Walking through a designed binder for an antitoxin protein

A leucine at the end of a helix gives this target site its character: it is a greasy side chain with a phenylalanine close by, bordered by charged and polar residues. A binder here has to cover the greasy part and also satisfy its surroundings. The target is a toxin-antitoxin antitoxin component from Marinoscillum, and the sequence shown may be one domain of it. Antitoxins of this kind neutralise a partner toxin. Structures and outcomes alike are computed, not measured: each verdict on binding rests on how well a predicted interface scores.

Target sequence: MDDVIQAKVATIEKCLKRIQEEASHDWKNNFTHQDALLLNLERACQAAIDCALHIVRKKHLGLPKITREAFDLLNNAGIIDSPISENMKKMVGFRNLAVHDYATLNLDILEAILTRKLTVFSSFCKTVINLSL

Starting binder, a minibinder of 92 residues: MVKELIELFQANFLAYLLAEDDKEKRRAIRKLVGYARIAKRLIDELGGLSPEEFKKNASPKEFEQLKRIFETGEELFEEIFGKEEFKKYFNQ

Co-folded model of the target and the binder:
Amino acid sequence: MDDVIQAKVATIEKCLKRIQEEASHDWKNNFTHQDALLLNLERACQAAIDCALHIVRKKHLGLPKITREAFDLLNNAGIIDSPISENMKKMVGFRNLAVHDYATLNLDILEAILTRKLTVFSSFCKTVINLSL
Amino acid sequence: MVKELIELFQANFLAYLLAEDDKEKRRAIRKLVGYARIAKRLIDELGGLSPEEFKKNASPKEFEQLKRIFETGEELFEEIFGKEEFKKYFNQ
Repeated sequence: MDDVIQAKVATIEKCLKRIQEEASHDWKNNFTHQDALLLNLERACQAAIDCALHIVRKKHLGLPKITREAFDLLNNAGIIDSPISENMKKMVGFRNLAVHDYATLNLDILEAILTRKLTVFSSFCKTVINLSL
Repeated sequence: MVKELIELFQANFLAYLLAEDDKEKRRAIRKLVGYARIAKRLIDELGGLSPEEFKKNASPKEFEQLKRIFETGEELFEEIFGKEEFKKYFNQ
């Protein structure tokens, strides 16, 4: 196993555990839970980005010019499937949009991620953890 | 005005997030890119105001959100239309 992949997967898994714990509360009415959710989502996104960039470099898949291209390069190489690539690019968009001011964030976006998109992180981790570099 | 743009962008970002087919995704992206173009215009206009006049139109947090909207739209535009069309669309 590659040490960088292992570290990034561990980070993502830790963030997902914290997200699940915070989401189990009445988070819509609690700024502390909302902040924890947003922080851990941002961290999970960044760890996945860093992992993807590492794989792109180690396998010589190209030079992404913007962050989301890393997932396209992995998909084109057959390392991740299209659903993982598409949903990870959506998470990059969320990370770029997200701010520490939850008062301006539409909480429906956060709810949609929590209820429908978190599994992409687990799928990404399962796909990359045993990758030979 | 600024608040309304932020709300419209976020509603369409939700549609983008939840899109299950390419047609829905591209429709949402076209709207997001359109709002990002408006956000760029507002950023330029607000940047030309005195501090007193600025406060009448946007909070610092709203201004930061406009910049993030523009950046998000830039990336989505490039994904759909390619980098060479970008300058034409956003510099009008």

The leucine is the target's Leu97, and the phenylalanine is Phe94. In the starting model, binder helix 1 lays Phe9 and Phe13 against Leu97, while Gln10 and Tyr16 form hydrogen bonds nearby. Binder helix 4 runs past the target's Asn96, Val99 and Asp101. Each candidate below is compared with the parent sequence, meaning the best design so far.

1. The first candidate carries p.Lys61Ser + p.Leu76Ser + p.Lys83Glu. In the parent sequence, Lys61 on helix 4 pairs its charge with the target's Asp101, Leu76 on the same helix only grazes the target's Arg68, and Lys83 on helix 5 sits near the like-charged Lys65. The candidate ranks lower, so the parent sequence stays. Ser61 keeps only slight contact with Asp101, Ser76 still grazes Arg68, and Glu83 now forms a salt bridge with Lys65. The lost pairing at Asp101 may matter, but the contacts do not settle which replacement is to blame.

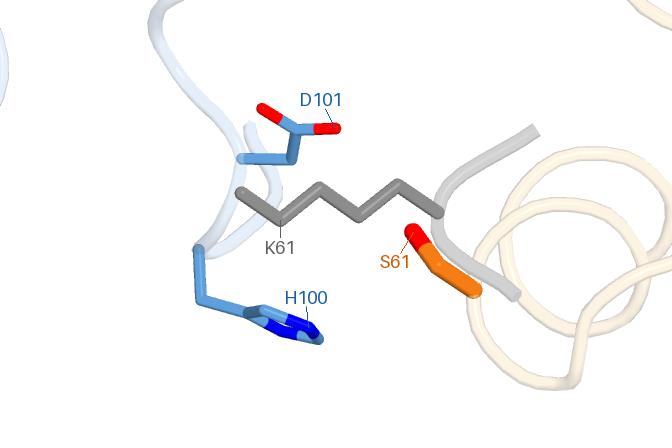
Close-up of p.Lys61Ser near the target's His100 and Asp101, with the old side chain in gray, the new one in orange and target residues in blue. Each close-up shows one of several predicted models, with close polar atoms joined by dashes; the text counts only contacts that most of the models share.

2. Next comes p.Gln65Met + p.Thr72Val, both on helix 4. Gln65 has marginal contact with the target's Val99 and Thr104, and Thr72 with Gly93, Asn96 and Leu97. This candidate is a better predicted binder and becomes the parent sequence. Met65 now rests against Leu97 and Thr104, and Val72 against Asn96 and Leu97. The likely reason is that nonpolar side chains suit greasy Leu97 better than polar ones do, though the two replacements are not separated.

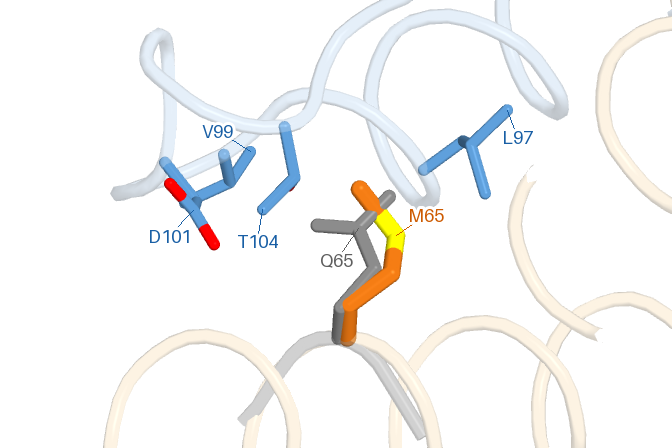
Close-up of p.Gln65Met with the target's Leu97, Val99, Asp101 and Thr104.

3. The replacements here are p.Phe13Trp + p.Ala19Ser + p.Lys61Arg. Phe13, on helix 1, sits among the target's Gly93, Phe94, Leu97 and Ile109. Ala19, in the loop after that helix, hydrogen-bonds to Lys90 through its backbone, and Lys61 lies against Asp101. The candidate is predicted to weaken binding greatly, and the parent sequence is kept. Trp13 loses Leu97, although Ser19 adds a hydrogen bond to Lys90 and Arg61 forms a salt bridge with Asp101. Elsewhere, Met65 leaves Thr104, Val72 leaves Leu97, and Glu75 loses its hydrogen bond to Asn96. Tryptophan may simply be too large for the space phenylalanine fills.

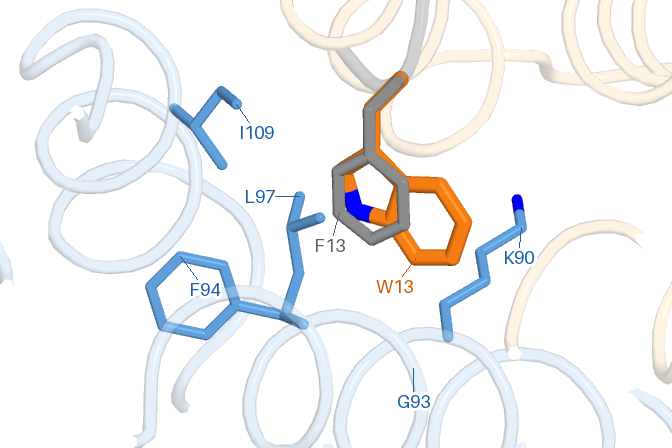
Close-up of p.Phe13Trp with the target's Lys90, Gly93, Phe94, Leu97 and Ile109.

4. This candidate combines p.Glu64Arg + p.Arg68Asn + p.Lys83Tyr. Glu64, on helix 4, has no steady target contact. The binder's Arg68, one turn further along, makes only loose contact around the target's Leu97 and Val99, and Lys83 lies loosely near Lys65. The candidate ranks higher and becomes the parent sequence. Arg64 reaches His100 and forms a salt bridge with Asp101, while the Asn68 side chain hydrogen-bonds to the backbone of Leu97 and Val99. Tyr83 finds no steady partner, and the binder's Tyr16 gains a hydrogen bond to the target's Arg68. Opposite charge at Asp101 and a polar group facing exposed backbone plausibly help, but their shares are unknown.

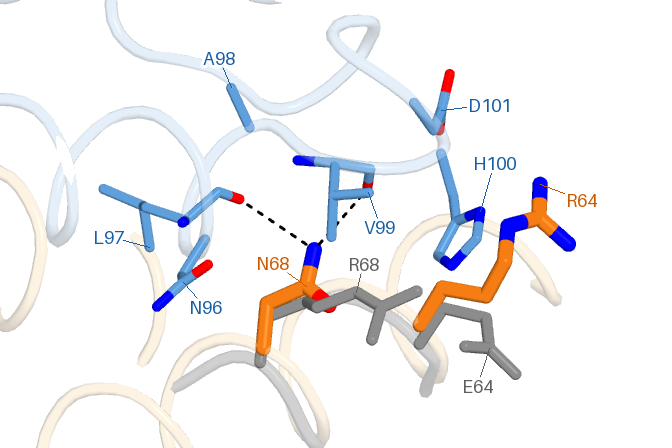
Close-up of p.Arg68Asn and p.Glu64Arg with the target's Asn96, Leu97, Ala98, Val99, His100 and Asp101.

5. Now helix 4 receives p.Lys61Asn + p.Asn68Met + p.Glu75Tyr. Lys61 lies against the target's Asp101 and Ala103, Asn68 holds the backbone of Leu97 and Val99, and Glu75 touches Ile66 and Arg68 while hydrogen-bonding to Asn96. The result is a poorer predicted binder, so the parent sequence stands. Asn61 and Met68 keep only light contacts. Tyr75 spreads over Arg68, Val92 and Gly93 and hydrogen-bonds to the backbone of Lys89, yet the bond to Asn96 goes, as does the one between the binder's Tyr16 and the target's Arg68. One plausible cost is that methionine lacks the amide with which asparagine held the target's backbone.

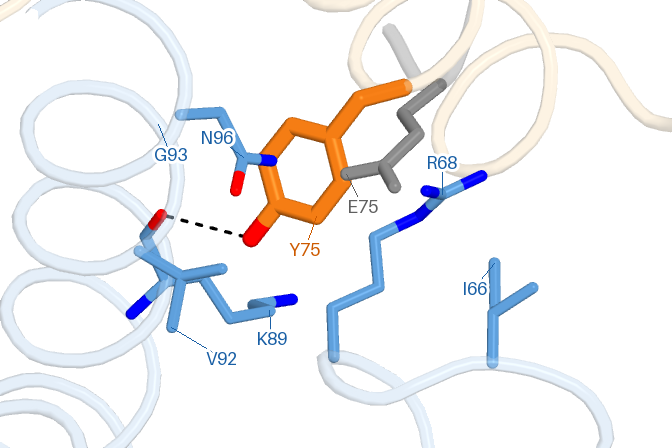
Close-up of p.Glu75Tyr with the target's Ile66, Arg68, Lys89, Val92, Gly93 and Asn96.

6. Position 75 changes again in p.Val2Ala + p.Lys61Ala + p.Glu75Gln. Val2, near the start of helix 1, has no steady target contact; Lys61 and Glu75 have the contacts just described for the parent sequence. This set is predicted to strengthen binding, and it is carried forward as the parent sequence. Ala2 remains without a partner, Ala61 keeps only faint contact around Asp101, and Gln75 retains the hydrogen bond to Asn96 while giving up Ile66 and Arg68. Contacts shrink rather than grow, so they do not explain the gain.

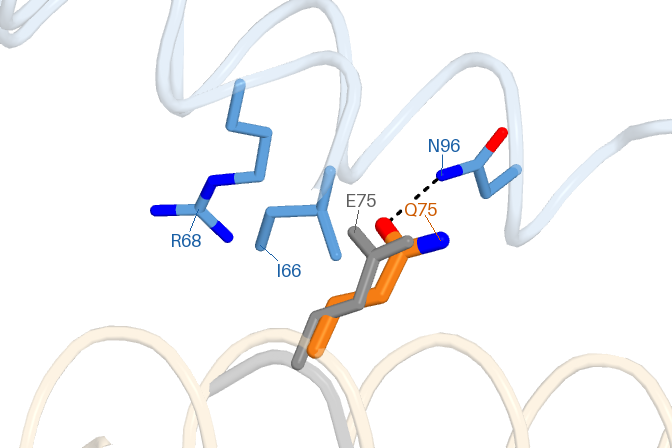
Close-up of p.Glu75Gln with the target's Ile66, Arg68 and Asn96.

7. The next candidate has p.Ala19Ser + p.Asp22Arg + p.Glu71Leu. Ala19 makes its backbone hydrogen bond to the target's Lys90, whereas Asp22 on helix 2 and Glu71 on helix 4 have no steady target contact. It ranks about level with the parent sequence, which is retained. Ser19 adds a further hydrogen bond to Lys90, Leu71 settles against Asn96, and Arg22 finds nothing. The new contacts are evidently worth little in the prediction, or are offset by something the contacts do not show.

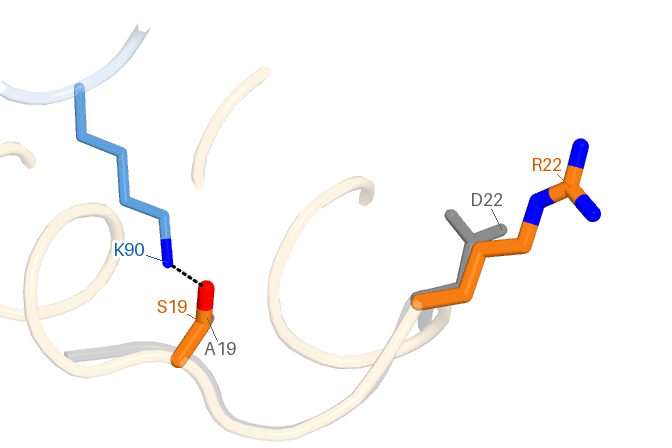
Close-up of p.Ala19Ser and p.Asp22Arg with the target's Lys90.

8. Two replacements away from the interface follow: p.Arg41Lys on helix 2 + p.Phe54Arg on helix 3. Neither original residue has a steady target contact. Predicted binding is essentially unchanged, and the parent sequence remains. Lys41 and Arg54 do not meet the target either, which is probably why so little happens.

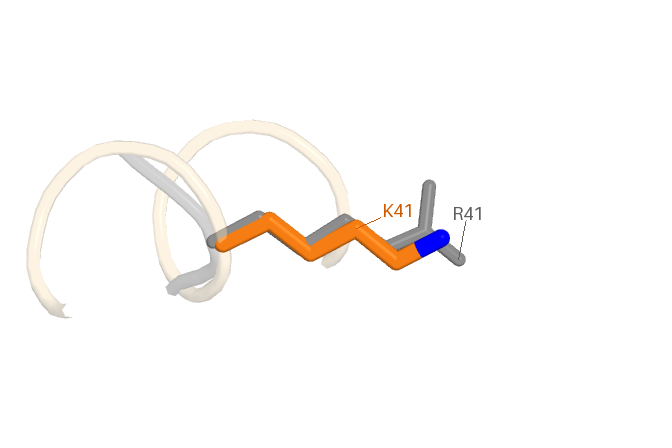
Close-up of p.Arg41Lys, with no target residue close enough to be drawn.

9. Here p.Phe54Arg returns with p.Glu62Gln + p.Glu79Asp, the last two on helix 4. Glu62 only brushes the target's Thr104. Glu79 forms salt bridges with Arg68 and Lys89, though it also sits near the like-charged Asp72. As a predicted binder the candidate is on a par with the parent sequence, which stays. Asp79 keeps the salt bridge with Arg68 but loses Lys89, Gln62 still brushes Thr104, and the binder's Leu17 gains contact with Lys90. Aspartate carries the same charge as glutamate on a shorter side chain, which may be why the change is tolerated.

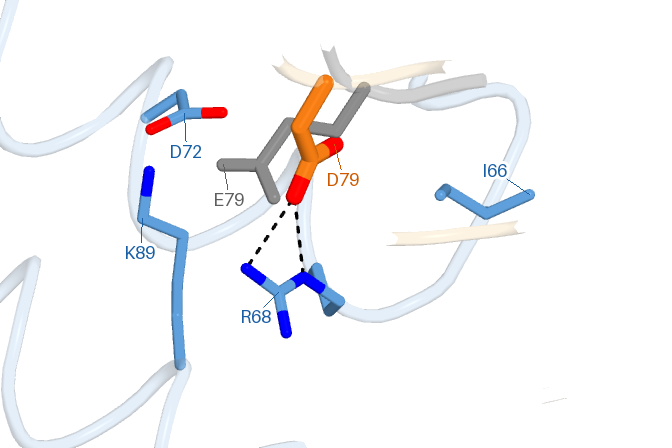
Close-up of p.Glu79Asp with the target's Ile66, Arg68, Asp72 and Lys89.

10. This candidate joins p.Ala19Ser + p.Lys25Met + p.Tyr83Glu. Ala19 has its backbone hydrogen bond to the target's Lys90, Lys25 on helix 2 forms a salt bridge with Glu86, and Tyr83 has no steady contact. The ranking hardly moves, so the parent sequence is kept. Ser19 again adds a hydrogen bond to Lys90, Met25 gives up the salt bridge, and Glu83 gains one with Lys65. Charge pairs at a watery edge often contribute little, which could account for the level result.

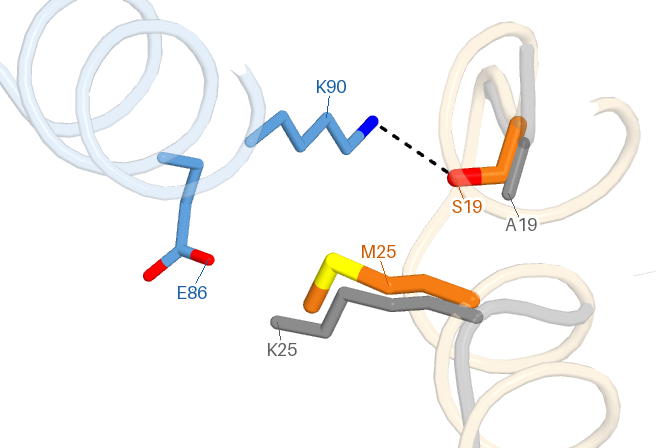
Close-up of p.Ala19Ser and p.Lys25Met with the target's Glu86 and Lys90.

11. Three neighbouring positions change in p.Phe13Asn + p.Tyr16Asp + p.Ala19Trp. Phe13 fills the greasy area around the target's Phe94 and Leu97. Tyr16 lies against Lys90, bonds to it through its backbone, and hydrogen-bonds to the target's Arg68; Ala19 also bonds to Lys90 through its backbone. The candidate ranks far lower, and the parent sequence stays. The model no longer places the binder reliably, so there are no new contacts to read. Losing two aromatic side chains from helix 1 is a likely cause, though the tryptophan could contribute.

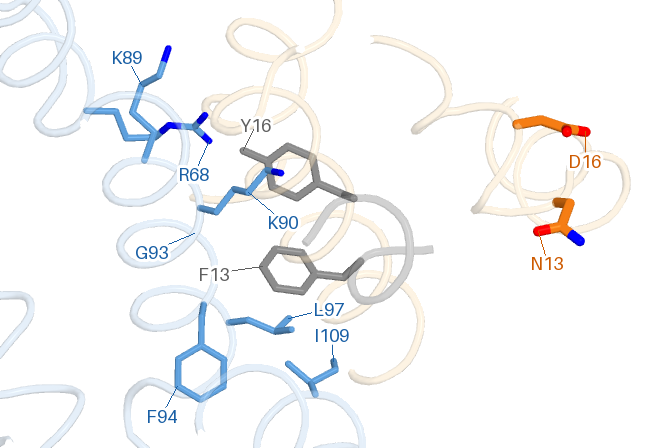
Close-up of p.Phe13Asn and p.Tyr16Asp, laid onto the earlier design's pose, with the target's Arg68, Lys89, Lys90, Gly93, Phe94, Leu97 and Ile109.

12. The set p.Glu20Asp + p.Lys25Met + p.Asn57Tyr touches the loop, helix 2 and helix 3. Glu20 only skims the target's Arg116, Lys25 pairs with Glu86, and Asn57 has no steady contact. The candidate ranks about the same, leaving the parent sequence in place. Asp20 loses its slight contact, Met25 loses the salt bridge, and Tyr57 meets nothing. The pairing with Glu86 again seems to carry little weight.

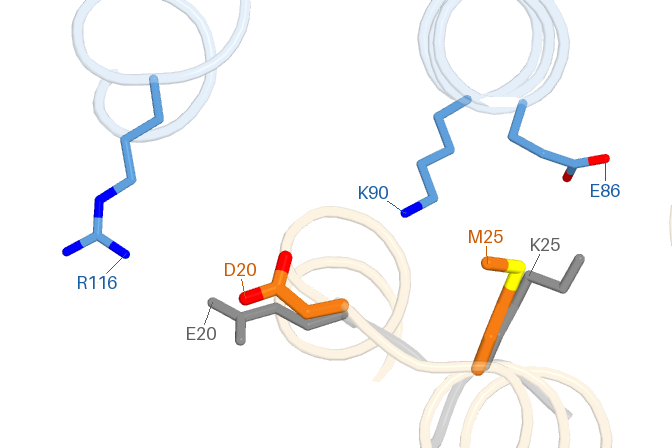
Close-up of p.Lys25Met and p.Glu20Asp with the target's Glu86, Lys90 and Arg116.

13. In p.Phe9Tyr + p.Ala61Tyr + p.Asn68Val, Phe9 on helix 1 covers the target's Leu97, Ala61 has faint contact around Asp101, and Asn68 hydrogen-bonds to the backbone of Leu97 and Val99. This is a much poorer predicted binder, and the parent sequence holds. Tyr9 still meets Leu97, Tyr61 gains Asp101 and a hydrogen bond to Thr104, and Val68 touches Leu97 and His100. However, Met65 leaves Leu97 and Thr104, and Val72 leaves Leu97. Valine's side chain cannot make asparagine's hydrogen bonds, a probable part of the loss.

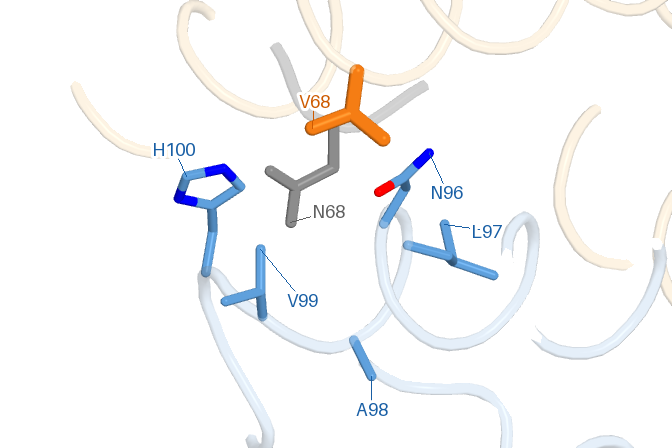
Close-up of p.Asn68Val with the target's Asn96, Leu97, Ala98, Val99 and His100.

14. Helix 1 is altered at three contact positions by p.Gln10Leu + p.Phe13Tyr + p.Leu17Gln. The Gln10 side chain hydrogen-bonds to the backbone of the target's Thr104 and Asn106, Phe13 sits by Phe94 and Leu97, and Leu17 lies against Ile113 and Lys117. Binding is predicted to weaken severely, so the parent sequence is unchanged. No dependable placement remains from which to read contacts. Swapping polar for greasy at one position and the reverse at the others probably mismatches the surface, but the blame cannot be divided.

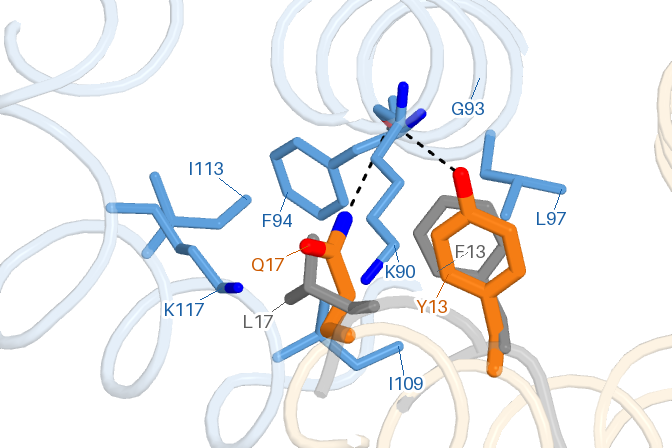
Close-up of p.Phe13Tyr and p.Leu17Gln with the target's Lys90, Gly93, Phe94, Leu97, Ile109, Ile113 and Lys117.

15. With p.Leu14Asn + p.Met65Phe + p.Leu76Gln, the changes span helices 1 and 4. Leu14 rests against the target's Asp108 and Ile109, Met65 against Leu97 and Thr104, and Leu76 only skims Arg68. The candidate falls far below the parent sequence, which is retained. Its predicted position on the target is unreliable, so the new side chains have no trustworthy contacts. Polar asparagine beside Ile109 and the rigid, bulky phenylalanine are both plausible culprits.

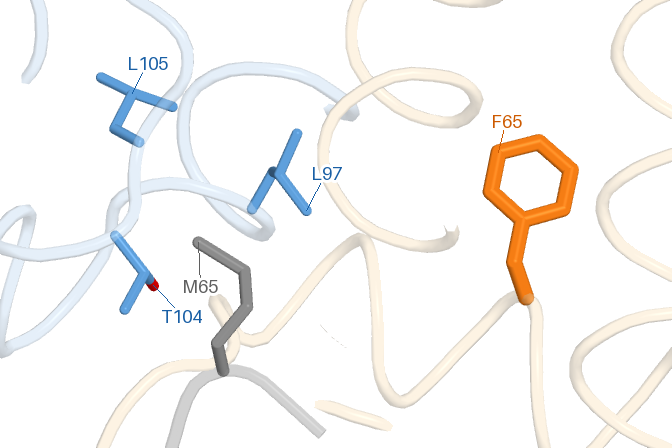
Close-up of p.Met65Phe, laid onto the earlier design's pose, with the target's Leu97, Thr104 and Leu105.

16. Helix 1 changes again through p.Phe9Tyr + p.Gln10Ala + p.Tyr16Arg. Phe9 covers the target's Leu97, Gln10 holds the backbone of Thr104 and Asn106, and Tyr16 meets Lys90 and Arg68. The candidate is a far poorer predicted binder, and the parent sequence remains. Once more the model gives no settled arrangement. Alanine cannot supply glutamine's side-chain hydrogen bonds, and that may be one cause among several.

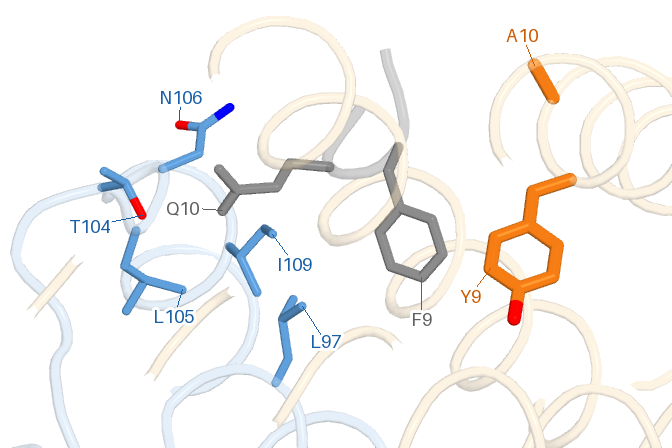
Close-up of p.Gln10Ala and p.Phe9Tyr, laid onto the earlier design's pose, with the target's Leu97, Thr104, Leu105, Asn106 and Ile109.

17. The replacements p.Ile6Val + p.Leu18His + p.Lys25Arg affect helices 1 and 2. Ile6 grazes the target's Thr104, Leu18 has light contact with Ala112, Arg116 and Lys117, and Lys25 pairs with Glu86. The candidate ranks far lower, and the parent sequence is kept. Val6 and Arg25 have no steady contact, and His18 only grazes Ala112 and Arg116. Leu17 also leaves Ile113, and Met65 leaves Thr104. Since Met25 also lost the salt bridge without a penalty, that loss alone is an unlikely cause; the contacts do not settle the rest.

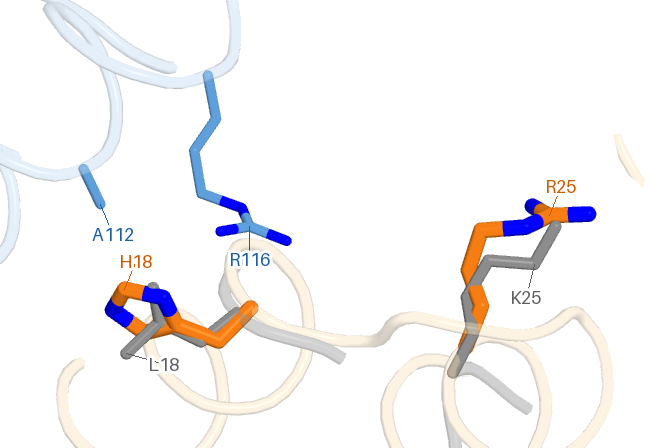
Close-up of p.Leu18His and p.Lys25Arg, with the old binder laid onto the new pose, near the target's Ala112 and Arg116.

The best design overall is therefore the parent sequence established by candidate 6. It differs from the start by p.Val2Ala, p.Lys61Ala, p.Glu64Arg, p.Gln65Met, p.Arg68Asn, p.Thr72Val, p.Glu75Gln and p.Lys83Tyr. It is a far better predicted binder than the starting design, with a confidently predicted interface.

Final binder: MAKELIELFQANFLAYLLAEDDKEKRRAIRKLVGYARIAKRLIDELGGLSPEEFKKNASPAEFRMLKNIFEVGEQLFEEIFGYEEFKKYFNQ

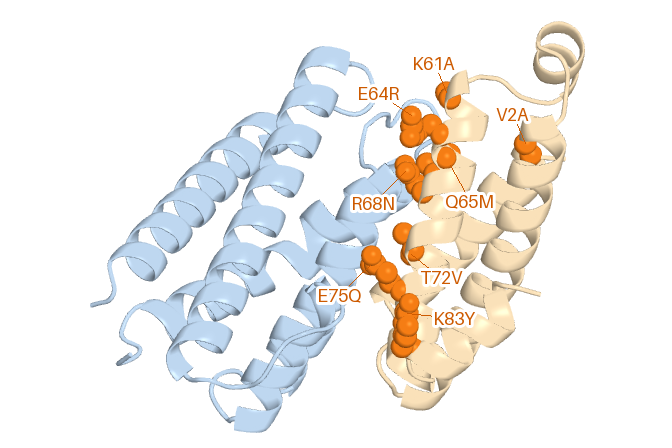
The whole final complex, with the target in pale blue, the binder in pale orange and the side chains that differ from the start as orange spheres.

What this target wants, according to the predictions, is a greasy core framed by well-placed polar groups. On helix 1, they favor keeping Phe9 and Phe13 against Leu97, Leu14 near Ile109, and Leu17 near Ile113. Every set that altered one of these ranked far lower, though always with other changes present. Even tyrosine in place of either phenylalanine appears only in failing sets. Gln10 needs a side chain that can hydrogen-bond to the backbone of Thr104 and Asn106, and Tyr16 is best left aromatic beside Lys90 and Arg68, since neither aspartate nor arginine appears in a successful set.

On helix 4, the predictions favor flexible or compact nonpolar side chains at 65 and 72, against Leu97, and asparagine at 68, where methionine and valine both accompany losses. Arginine at 64 suits the negative charge of Asp101, and glutamine at 75 keeps the bond to Asn96. Alanine is the only replacement at 61 found in a better-ranked set, but its own effect is unproven.

At the edges there is more freedom: serine at 19, methionine at 25 and aspartate at 79 all appear in sets that leave the ranking level. What to avoid, above all, is placing polar groups in the greasy core, adding bulk there, or removing the side chains that hydrogen-bond to the target's backbone.